The target was Transcriptional regulator HTH-type FeoC domain-containing protein, from Sutterella sp. AM11-39.

Target sequence: MSLLMDIQDYLRRYGTATQPELAQQFRTTFEMVEMVAETLRTKGKVRFTKVLPACASGACSGSCAQTPKHDEGKRVPVRVYEWIGTKP

Starting nanobody, numbered sequentially along the chain: QVQLVESGGGSAQPGGSLRLSCAVSGSGFTVYTSGWFRQAPGKQRELVARINEESGTENYADSVKGRFTISRDNGWNTVYLQSNSLKPEDSAVYYCNVRVLYAGQTGMTDYWGQGTQVTVSS

All structures and effects on binding described here were computed, and none was measured in the laboratory.

## Mutant 1: G107A

Predicted affinity increased with G107A, in the binder's CDR3. Glycine had only grazed target T18 and E21, whereas alanine rested against E21. The added methyl group probably filled a little space while restricting a flexible backbone. This mutant replaced the starting design as the reference, the best design so far.

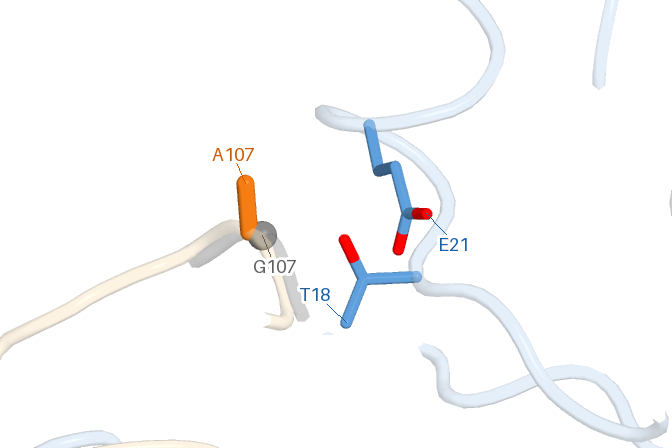
G107A beside target T18 and E21, with the old side chain in gray, the new one in orange and target residues in blue. Each close-up shows one of several predicted models, with close polar atoms joined by dashes; the description keeps to bonds found in a majority of the models.

## Mutant 2: T30I

The CDR1 change T30I was predicted to destabilize the complex. Threonine had formed a hydrogen bond to the backbone of target S57; isoleucine, which has no hydroxyl, merely lay against that residue. A bond between binder E54 and target T49 also disappeared. The new contact apparently did not repay these losses, and T30 was kept.

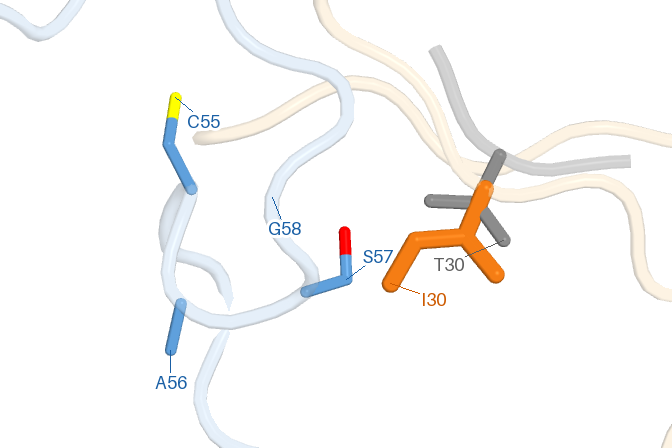
T30I with target C55, A56, S57 and G58.

## Mutant 3: L101Y

With L101Y, in CDR3, predicted affinity decreased sharply. Leucine had made only glancing contact with target T18 and A56, and the mutant could not be placed reliably on the target. There may have been too little room for a rigid aromatic ring, although no contacts were available to show this. The change was discarded.

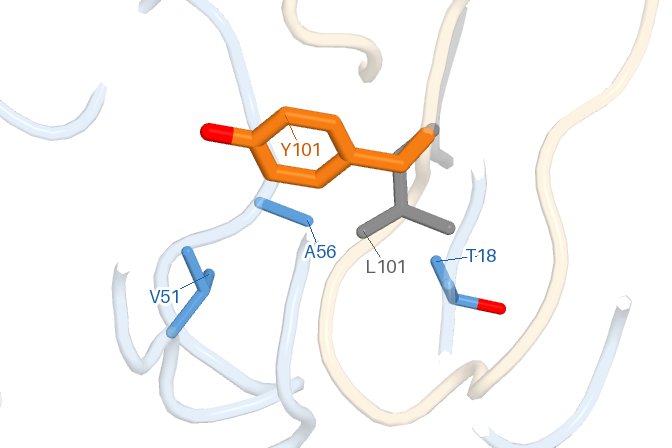
L101Y laid onto the earlier design's pose, with target T18, V51 and A56.

## Mutant 4: T33L

T33L, in CDR1, was predicted to destabilize the complex severely. Threonine had hydrogen-bonded to target T16 and to the backbone of target Y14, where a helix gives way to a short turn and a strand. Leucine could supply no side-chain hydrogen bonds, and no dependable binding mode emerged. The site appeared to suit a small polar residue, and T33 stayed.

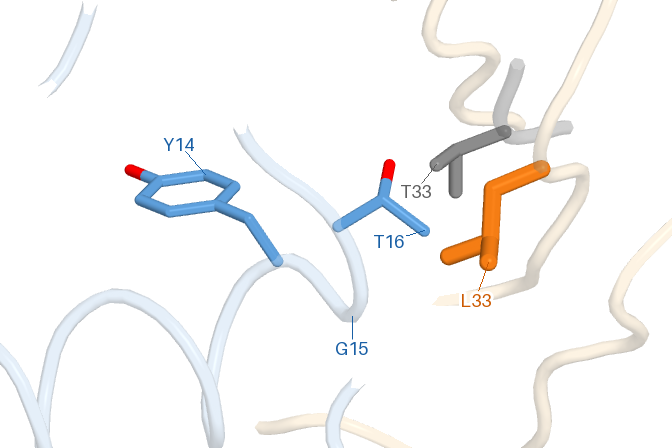
T33L with target Y14, G15 and T16.

## Mutant 5: T57H/M108L

Together, T57H in CDR2 and M108L in CDR3 increased predicted affinity. T57 had hardly reached target E82, W83 and I84; the larger histidine leaned on I84 and hydrogen-bonded to the backbone of target G85. L108 retained methionine's contacts with the target strand T16–T18 and its main-chain bond to target E21, but no longer met target V80.

The longer reach of histidine or the lower flexibility of leucine could have helped, but their contributions were not separated. Both entered the reference.

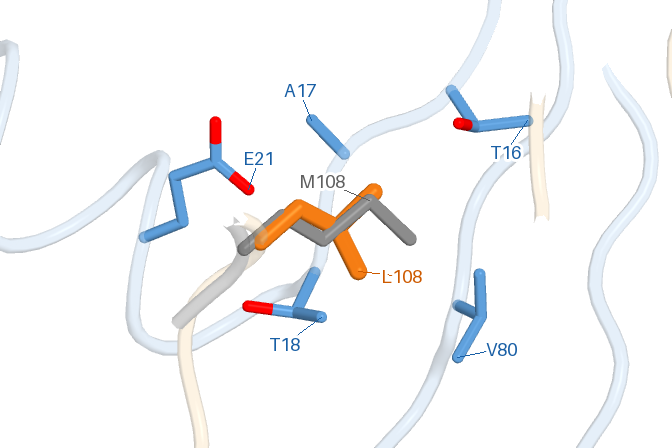
M108L with target T16, A17, T18, E21 and V80.

## Mutant 6: N52L/E54N

The CDR2 pair N52L/E54N was predicted to stabilize the complex. Leucine gave up asparagine's hydrogen bonds to target E82 and the W83 backbone, and settled against target G15 and E82. E54 had only skirted target R47, T49 and E82, whereas N54 contacted and hydrogen-bonded to T49 and bonded to E82 through its main chain.

Binder S55 gained contact with target R47 and a main-chain bond to E82, while binder T106 and L108 lost touch with target V78 and A17, respectively. Burying leucine or removing a negative charge near E82 might explain the gain. The two changes were carried forward together.

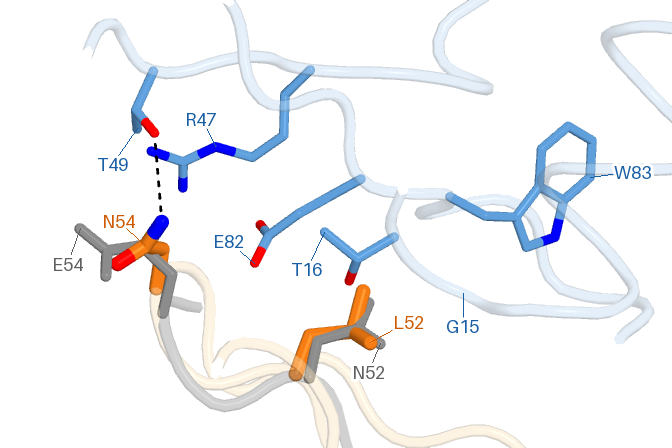
N52L/E54N with target G15, T16, R47, T49, E82 and W83.

## Mutant 7: T106V

Predicted affinity was essentially unchanged by T106V, in CDR3. Valine, similar in shape to threonine, preserved the main-chain hydrogen bond to target T18 and the contact with target P20, while exchanging target P53 for V78. The hydroxyl thus seemed dispensable, but removing it brought no advantage, and the reference stood.

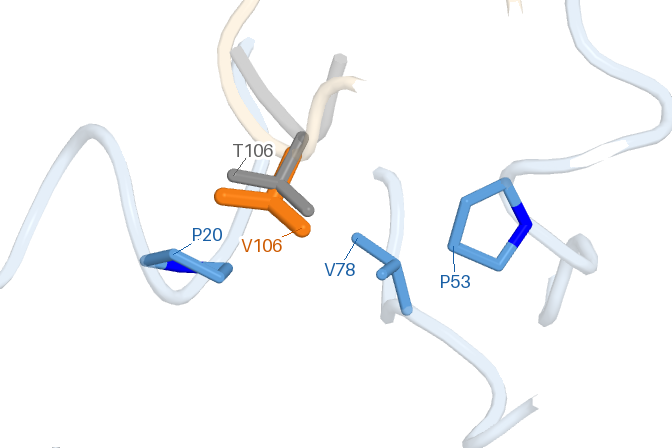
T106V with target P20, P53 and V78.

## Mutant 8: R50W

R50W, in CDR2, increased predicted affinity. Arginine had hydrogen-bonded to the backbone of target R12 and R13 and touched target G15. Tryptophan maintained these interactions and also lay against target R12, Y14 and W83. Its broad ring probably covered the end of the helix more fully, while removing a positive charge near the target's arginines.

Binder T33 gained bonds to the backbone of target Y14 and T16, and binder F37 met target R13. Contacts of binder L47 with target P88, and of binder N54 with target T49, were lost. This mutant became the reference.

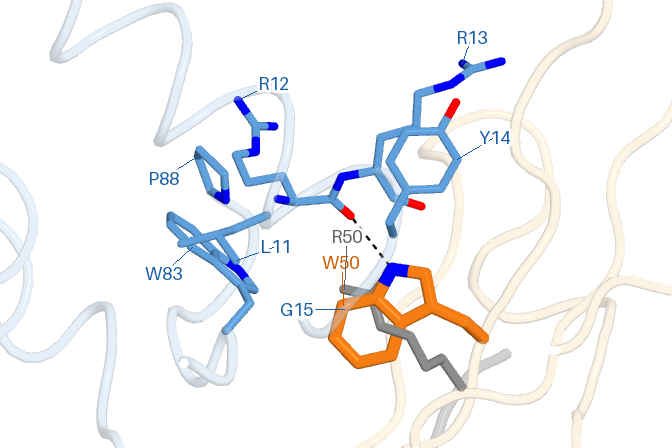
R50W with target L11, R12, R13, Y14, G15, W83 and P88.

## Mutant 9: T106I

T106I left the predicted stability of the complex about the same. Like threonine in the reference, isoleucine touched target P20 and V78 and bonded to target T18 through its main chain. The extra bulk found no new partner, suggesting that backbone placement mattered more here than the choice among these branched side chains. T106 was retained.

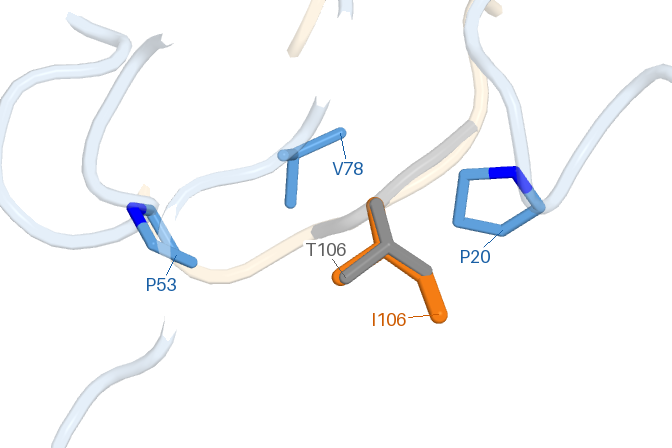
T106I with target P20, P53 and V78.

## Mutant 10: T30N/G104S

Combining T30N in CDR1 with G104S in CDR3 had no clear effect on predicted affinity. T30 by then only brushed target A56 and G58, while G104 shared a backbone-to-backbone hydrogen bond with target P53. Neither replacement held a persistent contact. This target loop may have contributed little in this reference, and neither change was adopted.

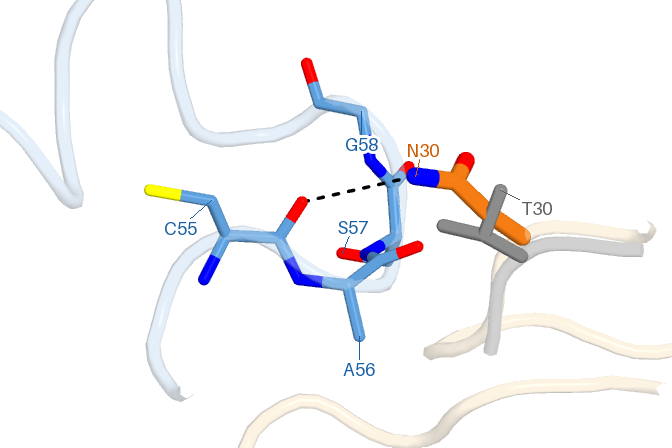
T30N with target C55, A56, S57 and G58.

## Mutant 11: Y32L/W50R

Y32L in CDR1, joined by the reversion W50R, was predicted to destabilize the complex. Tyrosine had rested on target T16 and V80, but leucine met target V51 instead. Arginine kept only the G15 contact and the bond to the R13 backbone from tryptophan's wider footprint on the target.

The binder shifted, and its T33 and F37 lost the interactions gained in mutant 8, although its N54 and S55 found new ones with target T49, R47 and E82. Removing tryptophan probably contributed to the decline; the share due to Y32L remained unresolved. The reference was kept.

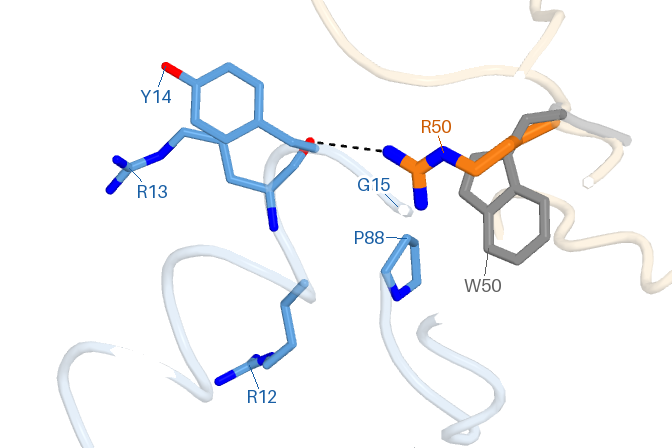
W50R with target R12, R13, Y14, G15 and P88, the old binder laid onto the new pose.

## Mutant 12: Y32L/T33L

Predicted affinity decreased with Y32L/T33L. L32 still touched target V80 but traded target T16 for V51. L33 lay against target G15 and T16, without threonine's hydrogen bonds to Y14 and T16. Binder W50 and T106 lost contact with target Y14 and V78, respectively. New interactions of binder T30 with the target A54 backbone, binder L52 with target T16 and binder L101 with target V51 did not compensate.

Unlike mutant 4, this mutant could still be placed on the target, so leucine could fit at position 33 in this setting. Lost hydrogen bonding was a plausible cost common to both, though Y32L may have added to it. Neither change was kept.

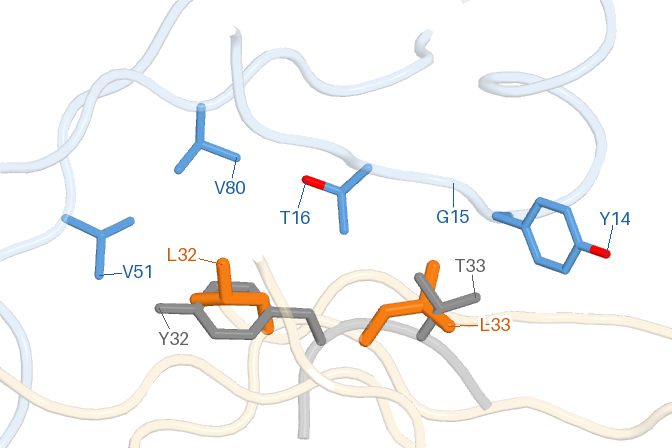
Y32L/T33L with target Y14, G15, T16, V51 and V80.

## Mutant 13: T30I/W50R

The complex was predicted to be less stable with T30I/W50R. Isoleucine turned a marginal contact with target A56 into a closer one, with a hydrogen bond between the backbones. Arginine still bonded to the backbone of target R12 and R13 and touched G15, but lacked tryptophan's contacts with R12, Y14 and W83.

Binder T33 and F37 again lost the interactions that had accompanied tryptophan, while binder L47, N54 and S55 regained target P88, T49 and R47, respectively. Both I30 and R50 had fared worse in earlier single comparisons, so either could have contributed. The reference remained in place.

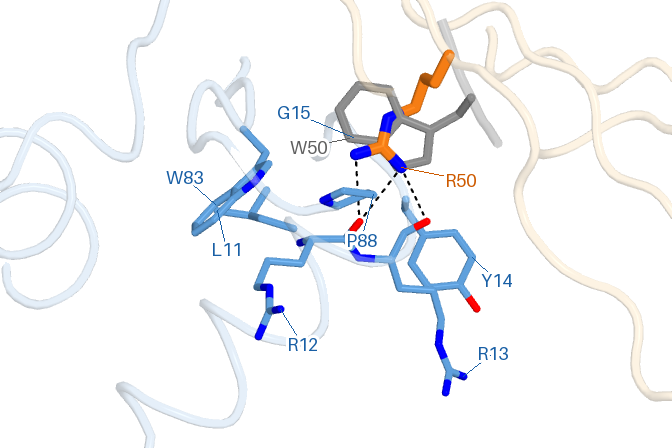
W50R with target L11, R12, R13, Y14, G15, W83 and P88.

## Mutant 14: L108H

A large decrease in predicted affinity followed L108H. Leucine had sat against target T16 and T18, with its main chain bonded to target E21; the histidine mutant gave no trustworthy arrangement of the complex. Since methionine and leucine had both been accommodated, the site probably preferred a nonpolar chain to a polar ring. L108 stayed.

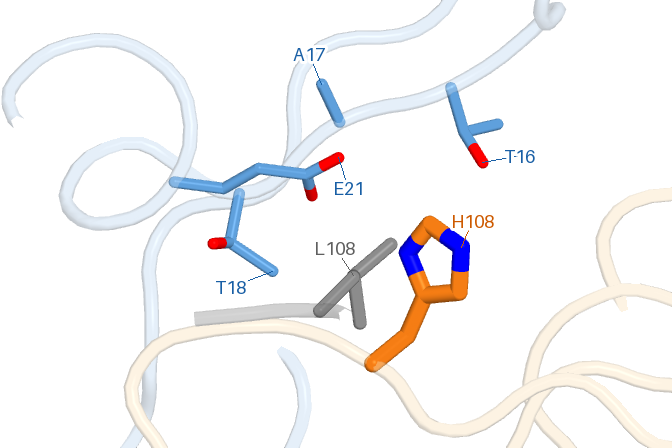
L108H with target T16, A17, T18 and E21.

## Mutant 15: L52K/L108E

L52K/L108E was predicted to destabilize the complex greatly. It put charges where the two leucines had touched target G15 and E82, and target T16 and T18, and the binder's position became uncertain. Glutamate near target E21 could have suffered both repulsion and loss of surrounding water, consistent with mutant 14, but lysine's effect was not isolated. Both changes were dropped.

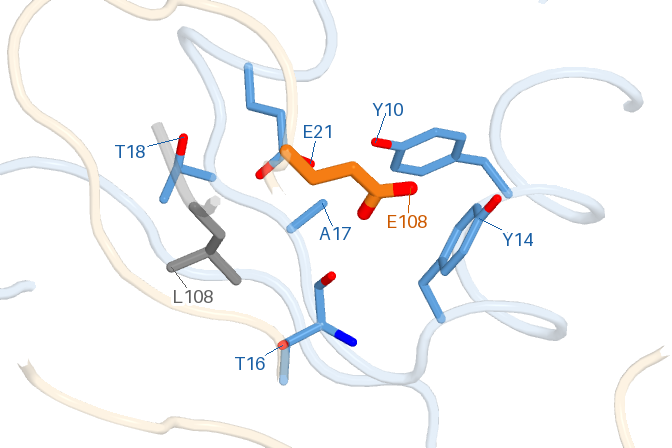
L108E laid onto the earlier design's pose, with target Y10, Y14, T16, A17, T18 and E21.

## Mutant 16: L52V/L101M

L52V/L101M made little difference to predicted affinity. Valine preserved leucine's contacts with target G15 and E82 and added T16. Methionine pressed more closely on target V51 and A56, and binder S55 gained a hydrogen bond to target E82. Both positions seemed to tolerate another aliphatic side chain, but the added contacts brought no evident gain, and the reference was retained.

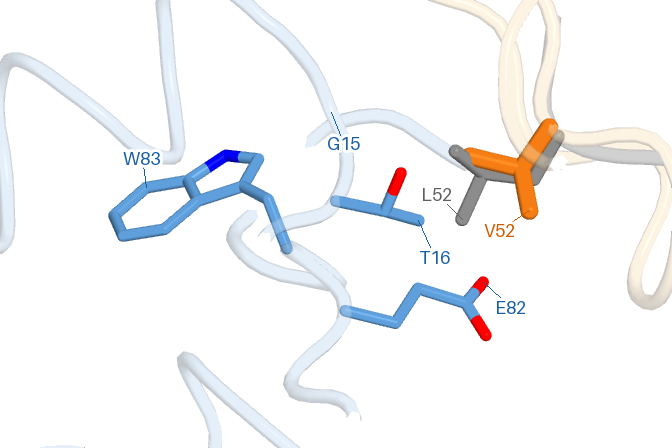
L52V with target G15, T16, E82 and W83.

## The final design and the target's preferences

The best design was mutant 8, carrying R50W/N52L/E54N/T57H/G107A/M108L. Its predicted affinity was far higher than that of the starting nanobody, and its interface was modelled with confidence.

Final sequence: QVQLVESGGGSAQPGGSLRLSCAVSGSGFTVYTSGWFRQAPGKQRELVAWILENSGHENYADSVKGRFTISRDNGWNTVYLQSNSLKPEDSAVYYCNVRVLYAGQTALTDYWGQGTQVTVSS

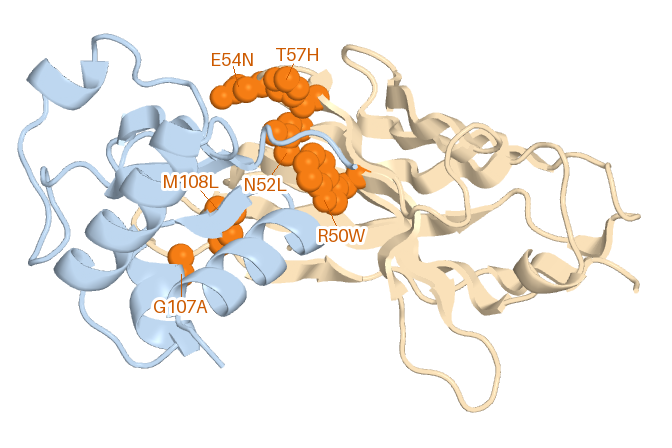
The whole final complex, with the target in pale blue, the binder in pale orange and the side chains that differ from the start as orange spheres.

The predictions favored a binder that covered the target's helix end and following strand, R12–T18, while satisfying its backbone with hydrogen bonds. Tryptophan at binder position 50 supplied both surface and polar contact, and a small hydroxyl-bearing residue at 33 suited target Y14 and T16. Binder Y32 bridged target T16 and V80, although its value was never tested alone. Binder F37, R45, N59 and R99, the last forming a salt bridge with target E21, also engaged this region but were never varied.

In CDR3, the predictions favored alanine over glycine at 107 and a nonpolar chain at 108, with main-chain bonds to target T18 and E21 holding the loop. Position 106 accepted threonine, valine or isoleucine. In CDR2, an aliphatic residue at 52 suited target G15 and E82, while N54 and H57 were supported only as members of pairs.

The changes to avoid, by these predictions, were a return to arginine at 50, isoleucine at 30, leucine at 33, tyrosine at 101, histidine at 108, and the charged combination of K52 and E108.